Side-chain swaps in a minibinder against a BlaI/MecI/CopY family regulator

The surface the binder covers on this target, a BlaI/MecI/CopY family transcriptional regulator from Bacillota, is largely helical. It joins an N-terminal patch of mixed polar and apolar residues to a hydrophobic C-terminal stretch edged with glutamates.

Target sequence: MKIEELPITELTIMKIIWDADRPMQLADIYAQTKDVYNKKWQYQTVSTYIRSLVRRGFLHMKQAGRAYDYTPAISEEAYLESIMGYMADFWGKKSLLCLASNLRENEQLTDEEIREIEEILDESEQQ

Starting binder, 80 residues: MKEAFEMIRPFLRFLLLQSEPEFAEVVFFRLERVDEVEKGDSEASRKEAVEGIKEMILFMSGNLVLTDENGNSRKFKKKQ

Co-folded model of the target and the binder:
Amino acid sequence: MKIEELPITELTIMKIIWDADRPMQLADIYAQTKDVYNKKWQYQTVSTYIRSLVRRGFLHMKQAGRAYDYTPAISEEAYLESIMGYMADFWGKKSLLCLASNLRENEQLTDEEIREIEEILDESEQQ
Amino acid sequence: MKEAFEMIRPFLRFLLLQSEPEFAEVVFFRLERVDEVEKGDSEASRKEAVEGIKEMILFMSGNLVLTDENGNSRKFKKKQ
Repeated sequence: MKIEELPITELTIMKIIWDADRPMQLADIYAQTKDVYNKKWQYQTVSTYIRSLVRRGFLHMKQAGRAYDYTPAISEEAYLESIMGYMADFWGKKSLLCLASNLRENEQLTDEEIREIEEILDESEQQ
Repeated sequence: MKEAFEMIRPFLRFLLLQSEPEFAEVVFFRLERVDEVEKGDSEASRKEAVEGIKEMILFMSGNLVLTDENGNSRKFKKKQ
């Protein structure tokens, strides 16, 4: 299943909810953006992000007393599998070497920058 | 250069999700910087591309360290 790529602000909201591993309410989510992630977002801004996530199918909204409980509609595992599938194709040592080689051939990096990358690659293999 | 950022952006999103909050804060800073320079100066774009590639290599060897905006180093620690 192809999962929509989220803007970084909305992804941060999802991280808070996925990490909690329990239903969360707007006030709790807002507090975490402020207290844990040091964001200066307004309460209404966080509310807008949450409504967007519900509309996009990332969150379920269910009334719980005087407030709404928000839970993931897309699991962290499903989202990570989408990203990890893409990463597995791109982030192996072979793929990074191909990227570096292409950048060298197209003169998009300097010789010094290429040497920096090669040095780190050599060091990582000696681990 | 577009090829490099197509790898770096998903990588940083993965780091954001998989890390403890303290490290995720540093990743947040990195993502904002990458978004800014991708649209801007080509020299800045080259610097960020090199840093992103080095970070991916260090991540694969278990040695990833990110530097926050104050110059402090934070070592990657996977959440639970």

The binder's first helix runs from the target's Trp91 to its Leu11 and Lys15, the second lies by target Ile8 and Tyr37 to Lys39, and the third reaches from target Leu96 to Ile120. All structures and outcomes here are computational predictions, assessed at the interface rather than measured. Each trial swaps binder residues in the incumbent, the best design so far.

1. Glu6 to Phe with Arg46 to Lys scores far below the starting design. Binder Glu6 makes a backbone hydrogen bond to target Tyr86, while Arg46, in the third helix, lies against target Leu109 and forms a salt bridge with Glu113. Lysine keeps the charge but has less reach. The variant cannot be placed reliably, so neither swap can be singled out.

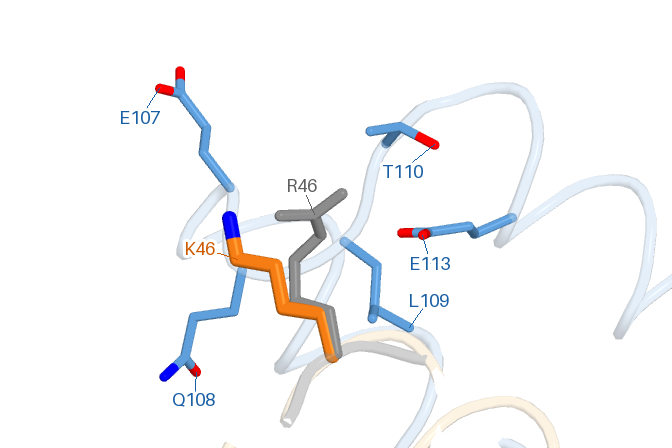
Arg46 to Lys, overlaid on the earlier pose near target Leu109 and Glu113, with the old side chain gray, the new one orange and target residues blue. Only one of the repeated predictions is pictured each time, with dashes for its possible hydrogen bonds; the description keeps to bonds found in a majority of the models.

2. Ser19 to Asn and Leu58 to Thr are predicted to weaken binding greatly. The backbone of binder Ser19, in a loop, hydrogen-bonds to target Lys15, and Leu58 rests on target Ile120. A smaller, more polar threonine may cover that isoleucine poorly, but the variant has no dependable pose to show it.

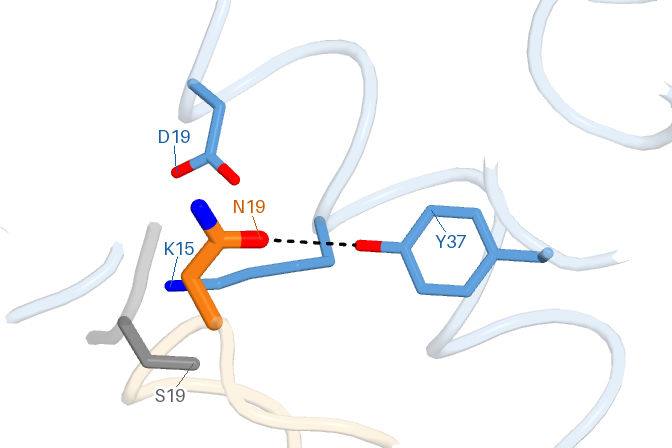
Ser19 to Asn beside target Lys15, Asp19 and Tyr37.

3. With Leu16 to Met and Ile57 to Leu, the design scores above the incumbent, and both swaps are kept. In the first helix, flexible Met16 packs against target Leu11 and Thr12 instead of Leu11 and Lys15, retaining the backbone hydrogen bond to Lys15. Binder Leu57 keeps target Leu121 and exchanges Ile120 for Leu96. A better hydrophobic fit may explain the gain, although some packing is lost elsewhere, including binder Met7 on target Trp91.

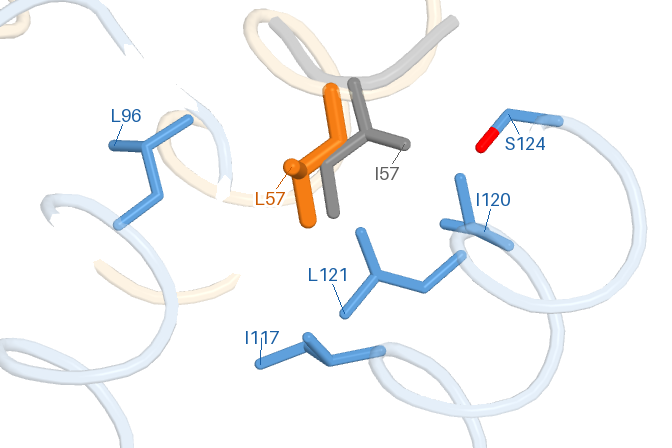
Ile57 to Leu among target Leu96, Ile117, Ile120 and Leu121.

4. Leu31 to Ile together with Met60 to Leu is predicted to strengthen binding, and both carry forward. Binder Ile31 meets target Ile8 as the leucine did. Leu60, late in the third helix, stays on target Trp91 and Gly92 but gives up Lys93 and Leu96. The benefit may be indirect, since binder Met7 regains target Trp91 and Met16 now reaches target Ile8.

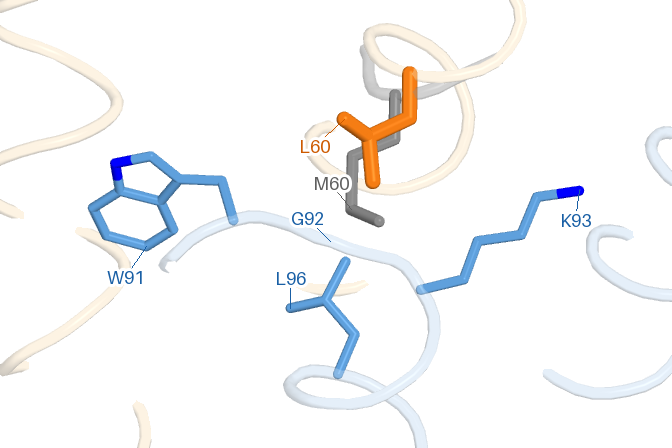
Met60 to Leu near target Trp91, Gly92, Lys93 and Leu96.

5. Glu25 to Leu, paired with Ile31 back to Leu, scores far below the incumbent. Position 25, in the second helix, trades a hydrogen bond to target Asn38 for packing on Tyr37, and Leu31 still touches target Ile8. Binder Met16 comes away from target Ile8 and Leu11, and Arg9 loses a salt bridge to target Glu5. These indirect losses may matter more than the local exchange.

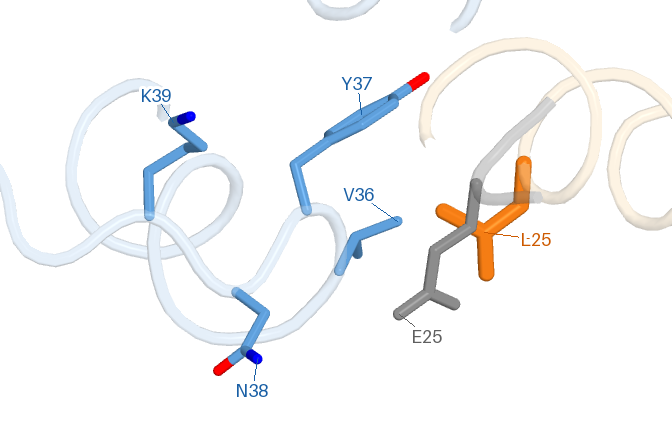
Glu25 to Leu alongside target Val36 to Lys39.

6. Phe11 to Trp and Glu32 to Pro bring a large predicted weakening of binding. Binder Phe11 sits against target Trp91, whereas Glu32 only grazes target Ile8. The larger ring could crowd its neighbour, and proline could disrupt the second helix. With no trustworthy pose, both explanations remain conjecture.

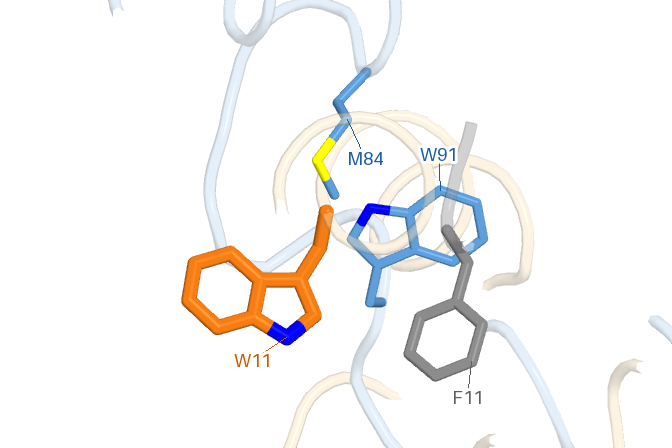
Phe11 to Trp, overlaid on the earlier pose near target Met84 and Trp91.

7. Reverting Ile31 to Leu and Leu57 to Ile gives a design that scores below the incumbent. Position 31 still meets target Ile8, and either isomer at 57 contacts target Leu96, Ile120 and Leu121 in this comparison. However, binder Met7 loses target Phe90 and Leu96, and Met16 loses target Ile8. Side-chain branching may affect how the neighbouring first helix settles.

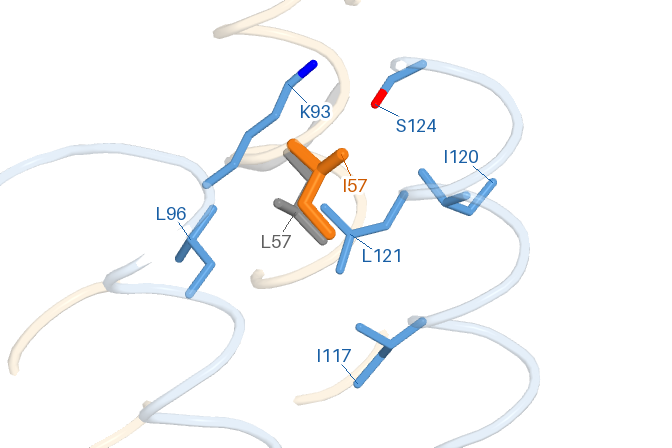
Leu57 to Ile among target Leu96, Ile120 and Leu121.

8. Arg13 to Trp with Met16 to Glu is predicted to weaken binding sharply. Binder Arg13 pairs with target Glu5, hydrogen-bonds to the Leu6 backbone and lies along Leu11 and Ile83. Tryptophan cannot form that salt bridge, and glutamate would bring a charge to target Ile8 and Leu11, which Met16 covers. Either could be costly, but the variant's placement is uncertain.

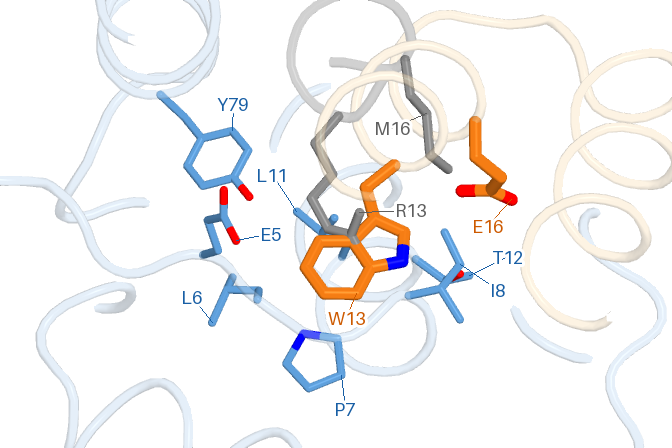
Arg13 to Trp and Met16 to Glu near target Glu5, Leu6, Ile8 and Leu11.

9. The combination of Glu6 to Lys and Ile53 to Asn scores below the incumbent. Binder Glu6 has no persistent contact by now, and lysine only brushes target Tyr86. Asn53 keeps target Leu99 but exchanges Ile117 for Leu103, placing a polar amide among leucines, probably a poor match. Binder Met7 also loses target Trp91 and Leu96.

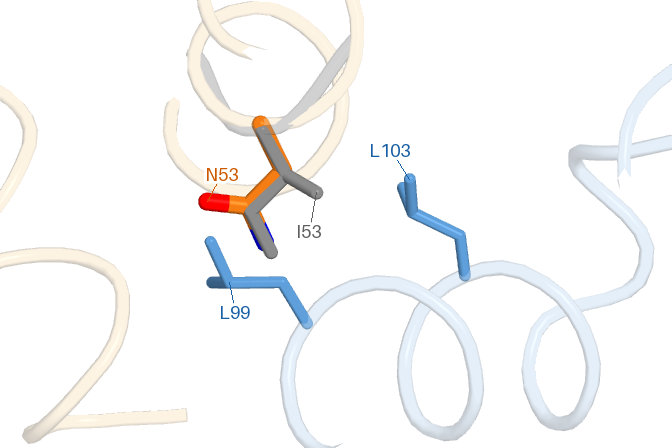
Ile53 to Asn near target Leu99 and Leu103, with the old binder overlaid on the new pose.

10. After Arg13 to Lys and Lys79 to Tyr, the design scores far below the incumbent. Binder Lys13 preserves the links to target Glu5, Leu6 and Leu11 but loses Ile83. Near the binder's C terminus, Lys79 forms salt bridges with target Asp19 and Glu76 despite the like charge of nearby Lys15, while tyrosine finds no lasting partner. Losing those bridges plausibly hurts, as may the loss of binder Met16's backbone hydrogen bond to target Lys15.

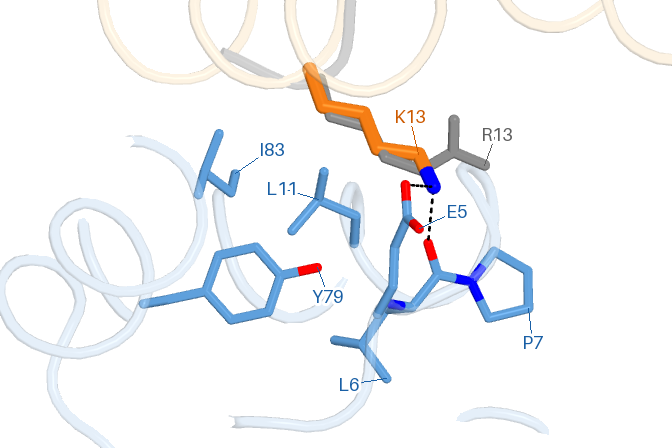
Arg13 to Lys near target Glu5, Leu6, Leu11 and Ile83.

11. Met16 to Gly and Leu17 to Met are predicted to weaken binding severely. Binder Leu17 nests among target Leu11, Lys15, Trp18, Tyr79 and Leu80, and methionine may fill that space differently. Glycine removes the side chain at 16 and tends to destabilize helices. No convincing pose emerges to test either idea.

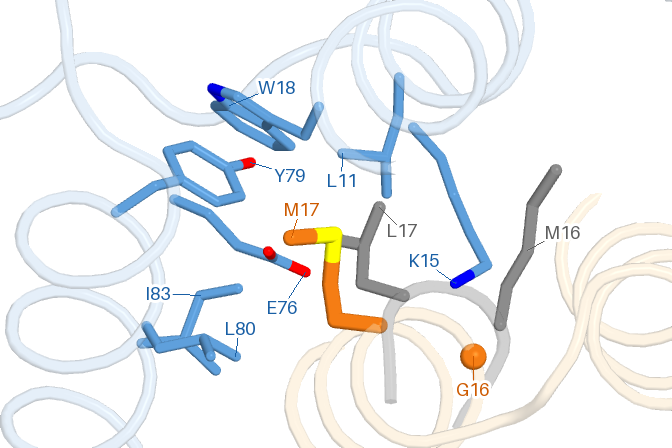
Leu17 to Met and Met16 to Gly near target Leu11, Lys15, Trp18, Tyr79 and Leu80.

12. Arg46 to Gln with Lys79 to Leu scores below the incumbent. Binder Gln46 reduces the salt bridge with target Glu113 to a hydrogen bond and shifts from Leu109 to Gln108. Leu79 leaves target Asp19 and Glu76 for Trp91, and binder Met16 again loses its backbone bond to target Lys15. The new packing apparently does not repay these losses.

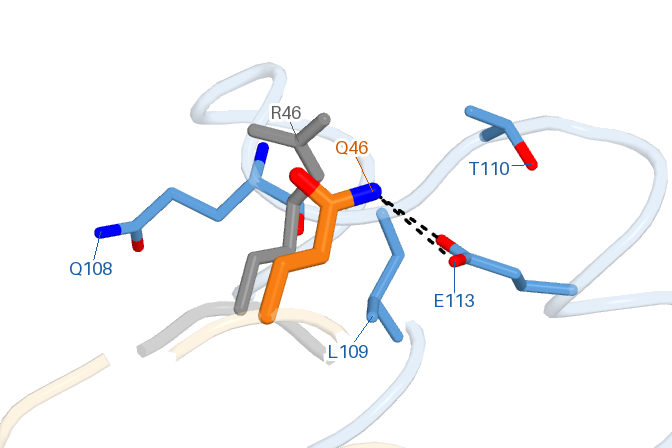
Arg46 to Gln beside target Gln108, Leu109 and Glu113.

13. A large drop in predicted binding follows Met16 to Gln and Glu25 to Leu. Glutamine is close to methionine in length but offers a polar tip to target Ile8 and Leu11, while leucine cannot keep the side-chain hydrogen bond to target Asn38. The pose is too uncertain to separate their effects.

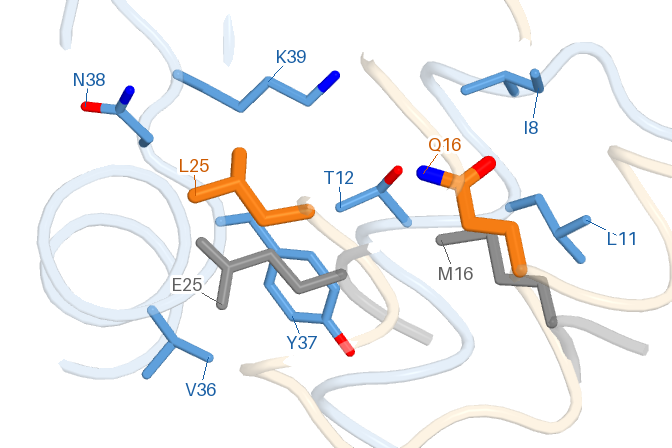
Met16 to Gln and Glu25 to Leu near target Ile8, Leu11, Tyr37 and Asn38.

14. Ile31 to Phe and Lys79 to Tyr together score far below the incumbent. Binder Phe31 stays on target Ile8, and Tyr79 moves to target Met84, abandoning the salt bridges. As in trials 10 and 12, binder Met16's backbone bond to target Lys15 disappears, suggesting that Lys79 helps hold this region in place.

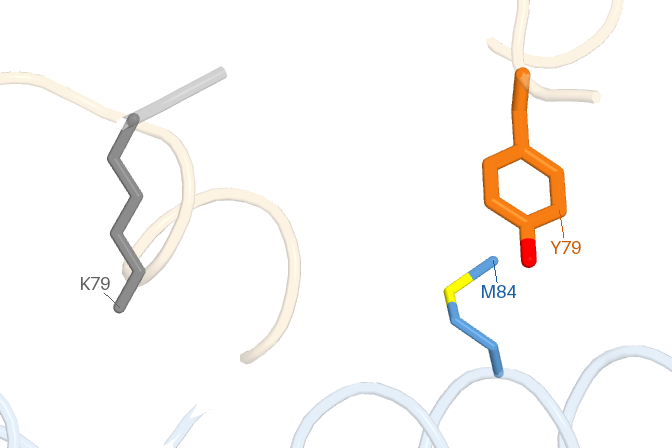
Lys79 to Tyr near target Met84, with the old binder overlaid on the new pose.

15. Phe28 to Tyr with Met56 to Val scores about level with the incumbent, which stays. Binder Tyr28 keeps the phenylalanine's contacts with target Ile8, Lys39 and Trp41. The shorter Val56 retains target Leu96 but loses Trp91, and Arg13 loses its hydrogen bond to the target Leu6 backbone. Both positions seem tolerant, unless the effects cancel.

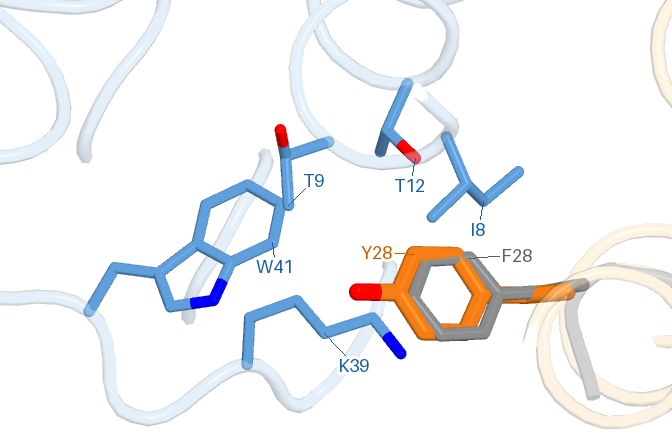
Phe28 to Tyr among target Ile8, Lys39 and Trp41.

16. Glu25 to Val and Phe28 to Ser are predicted to strengthen binding, and both are adopted. Binder Val25 packs on target Tyr37 in place of the hydrogen bond to Asn38, and Ser28 replaces aromatic packing with a hydrogen bond to target Lys39. Binder Phe29 gains target Asn38 and Lys39, and Glu32 settles on target Ile8, although Phe14 and Gln18 lose target Leu80. Leu25 also reached Tyr37 in trial 5, so that contact alone seems insufficient. Removing the ring at 28 may let the second helix sit closer.

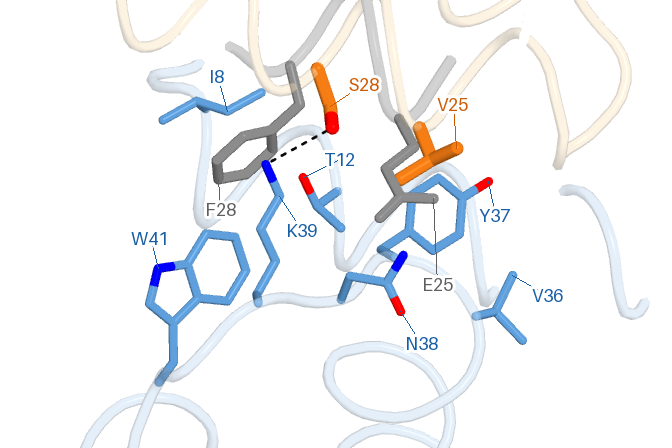
Phe28 to Ser and Glu25 to Val near target Ile8, Tyr37, Asn38 and Lys39.

The design from trial 16 is the best overall and scores far above the start, with a confidently predicted interface. It carries Leu16 to Met, Glu25 to Val, Phe28 to Ser, Leu31 to Ile, Ile57 to Leu and Met60 to Leu.

Final binder: MKEAFEMIRPFLRFLMLQSEPEFAVVVSFRIERVDEVEKGDSEASRKEAVEGIKEMLLFLSGNLVLTDENGNSRKFKKKQ

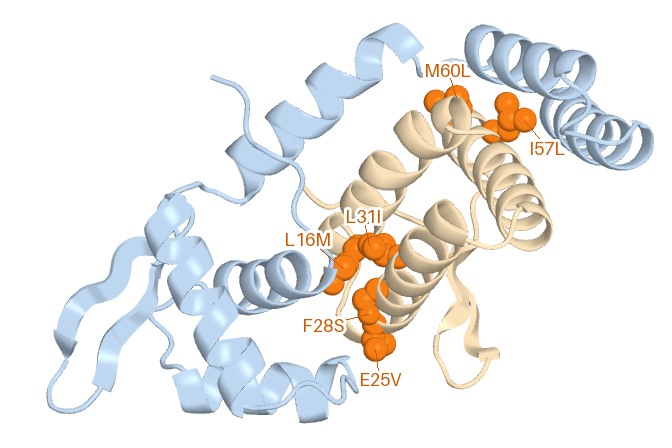
The final complex, with the target pale blue, the binder pale orange and side chains that differ from the start as orange spheres.

Because the swaps came in pairs, preferences at single positions remain inferences. On the target's N-terminal patch, the predictions favor hydrophobic binder residues: Met16 over Ile8 and Leu11, Leu17 by Trp18 and Tyr79, and Ile31 against Ile8. They also favor compact Val25 and Ser28 facing target Tyr37 and Lys39. On the C-terminal stretch, they favor binder Met7 and Phe11 against target Trp91, with aliphatic Ile53, Leu57, Leu58 and Leu60 along the third helix. Positive binder side chains suit the acidic edges: Arg13 at target Glu5, Arg46 at Glu113, and Lys79 at Asp19 and Glu76. The predictions argue against glycine or polar residues at binder position 16, polar residues at 53 and 58, proline in the second helix, and giving up those salt bridges for hydrophobic contacts.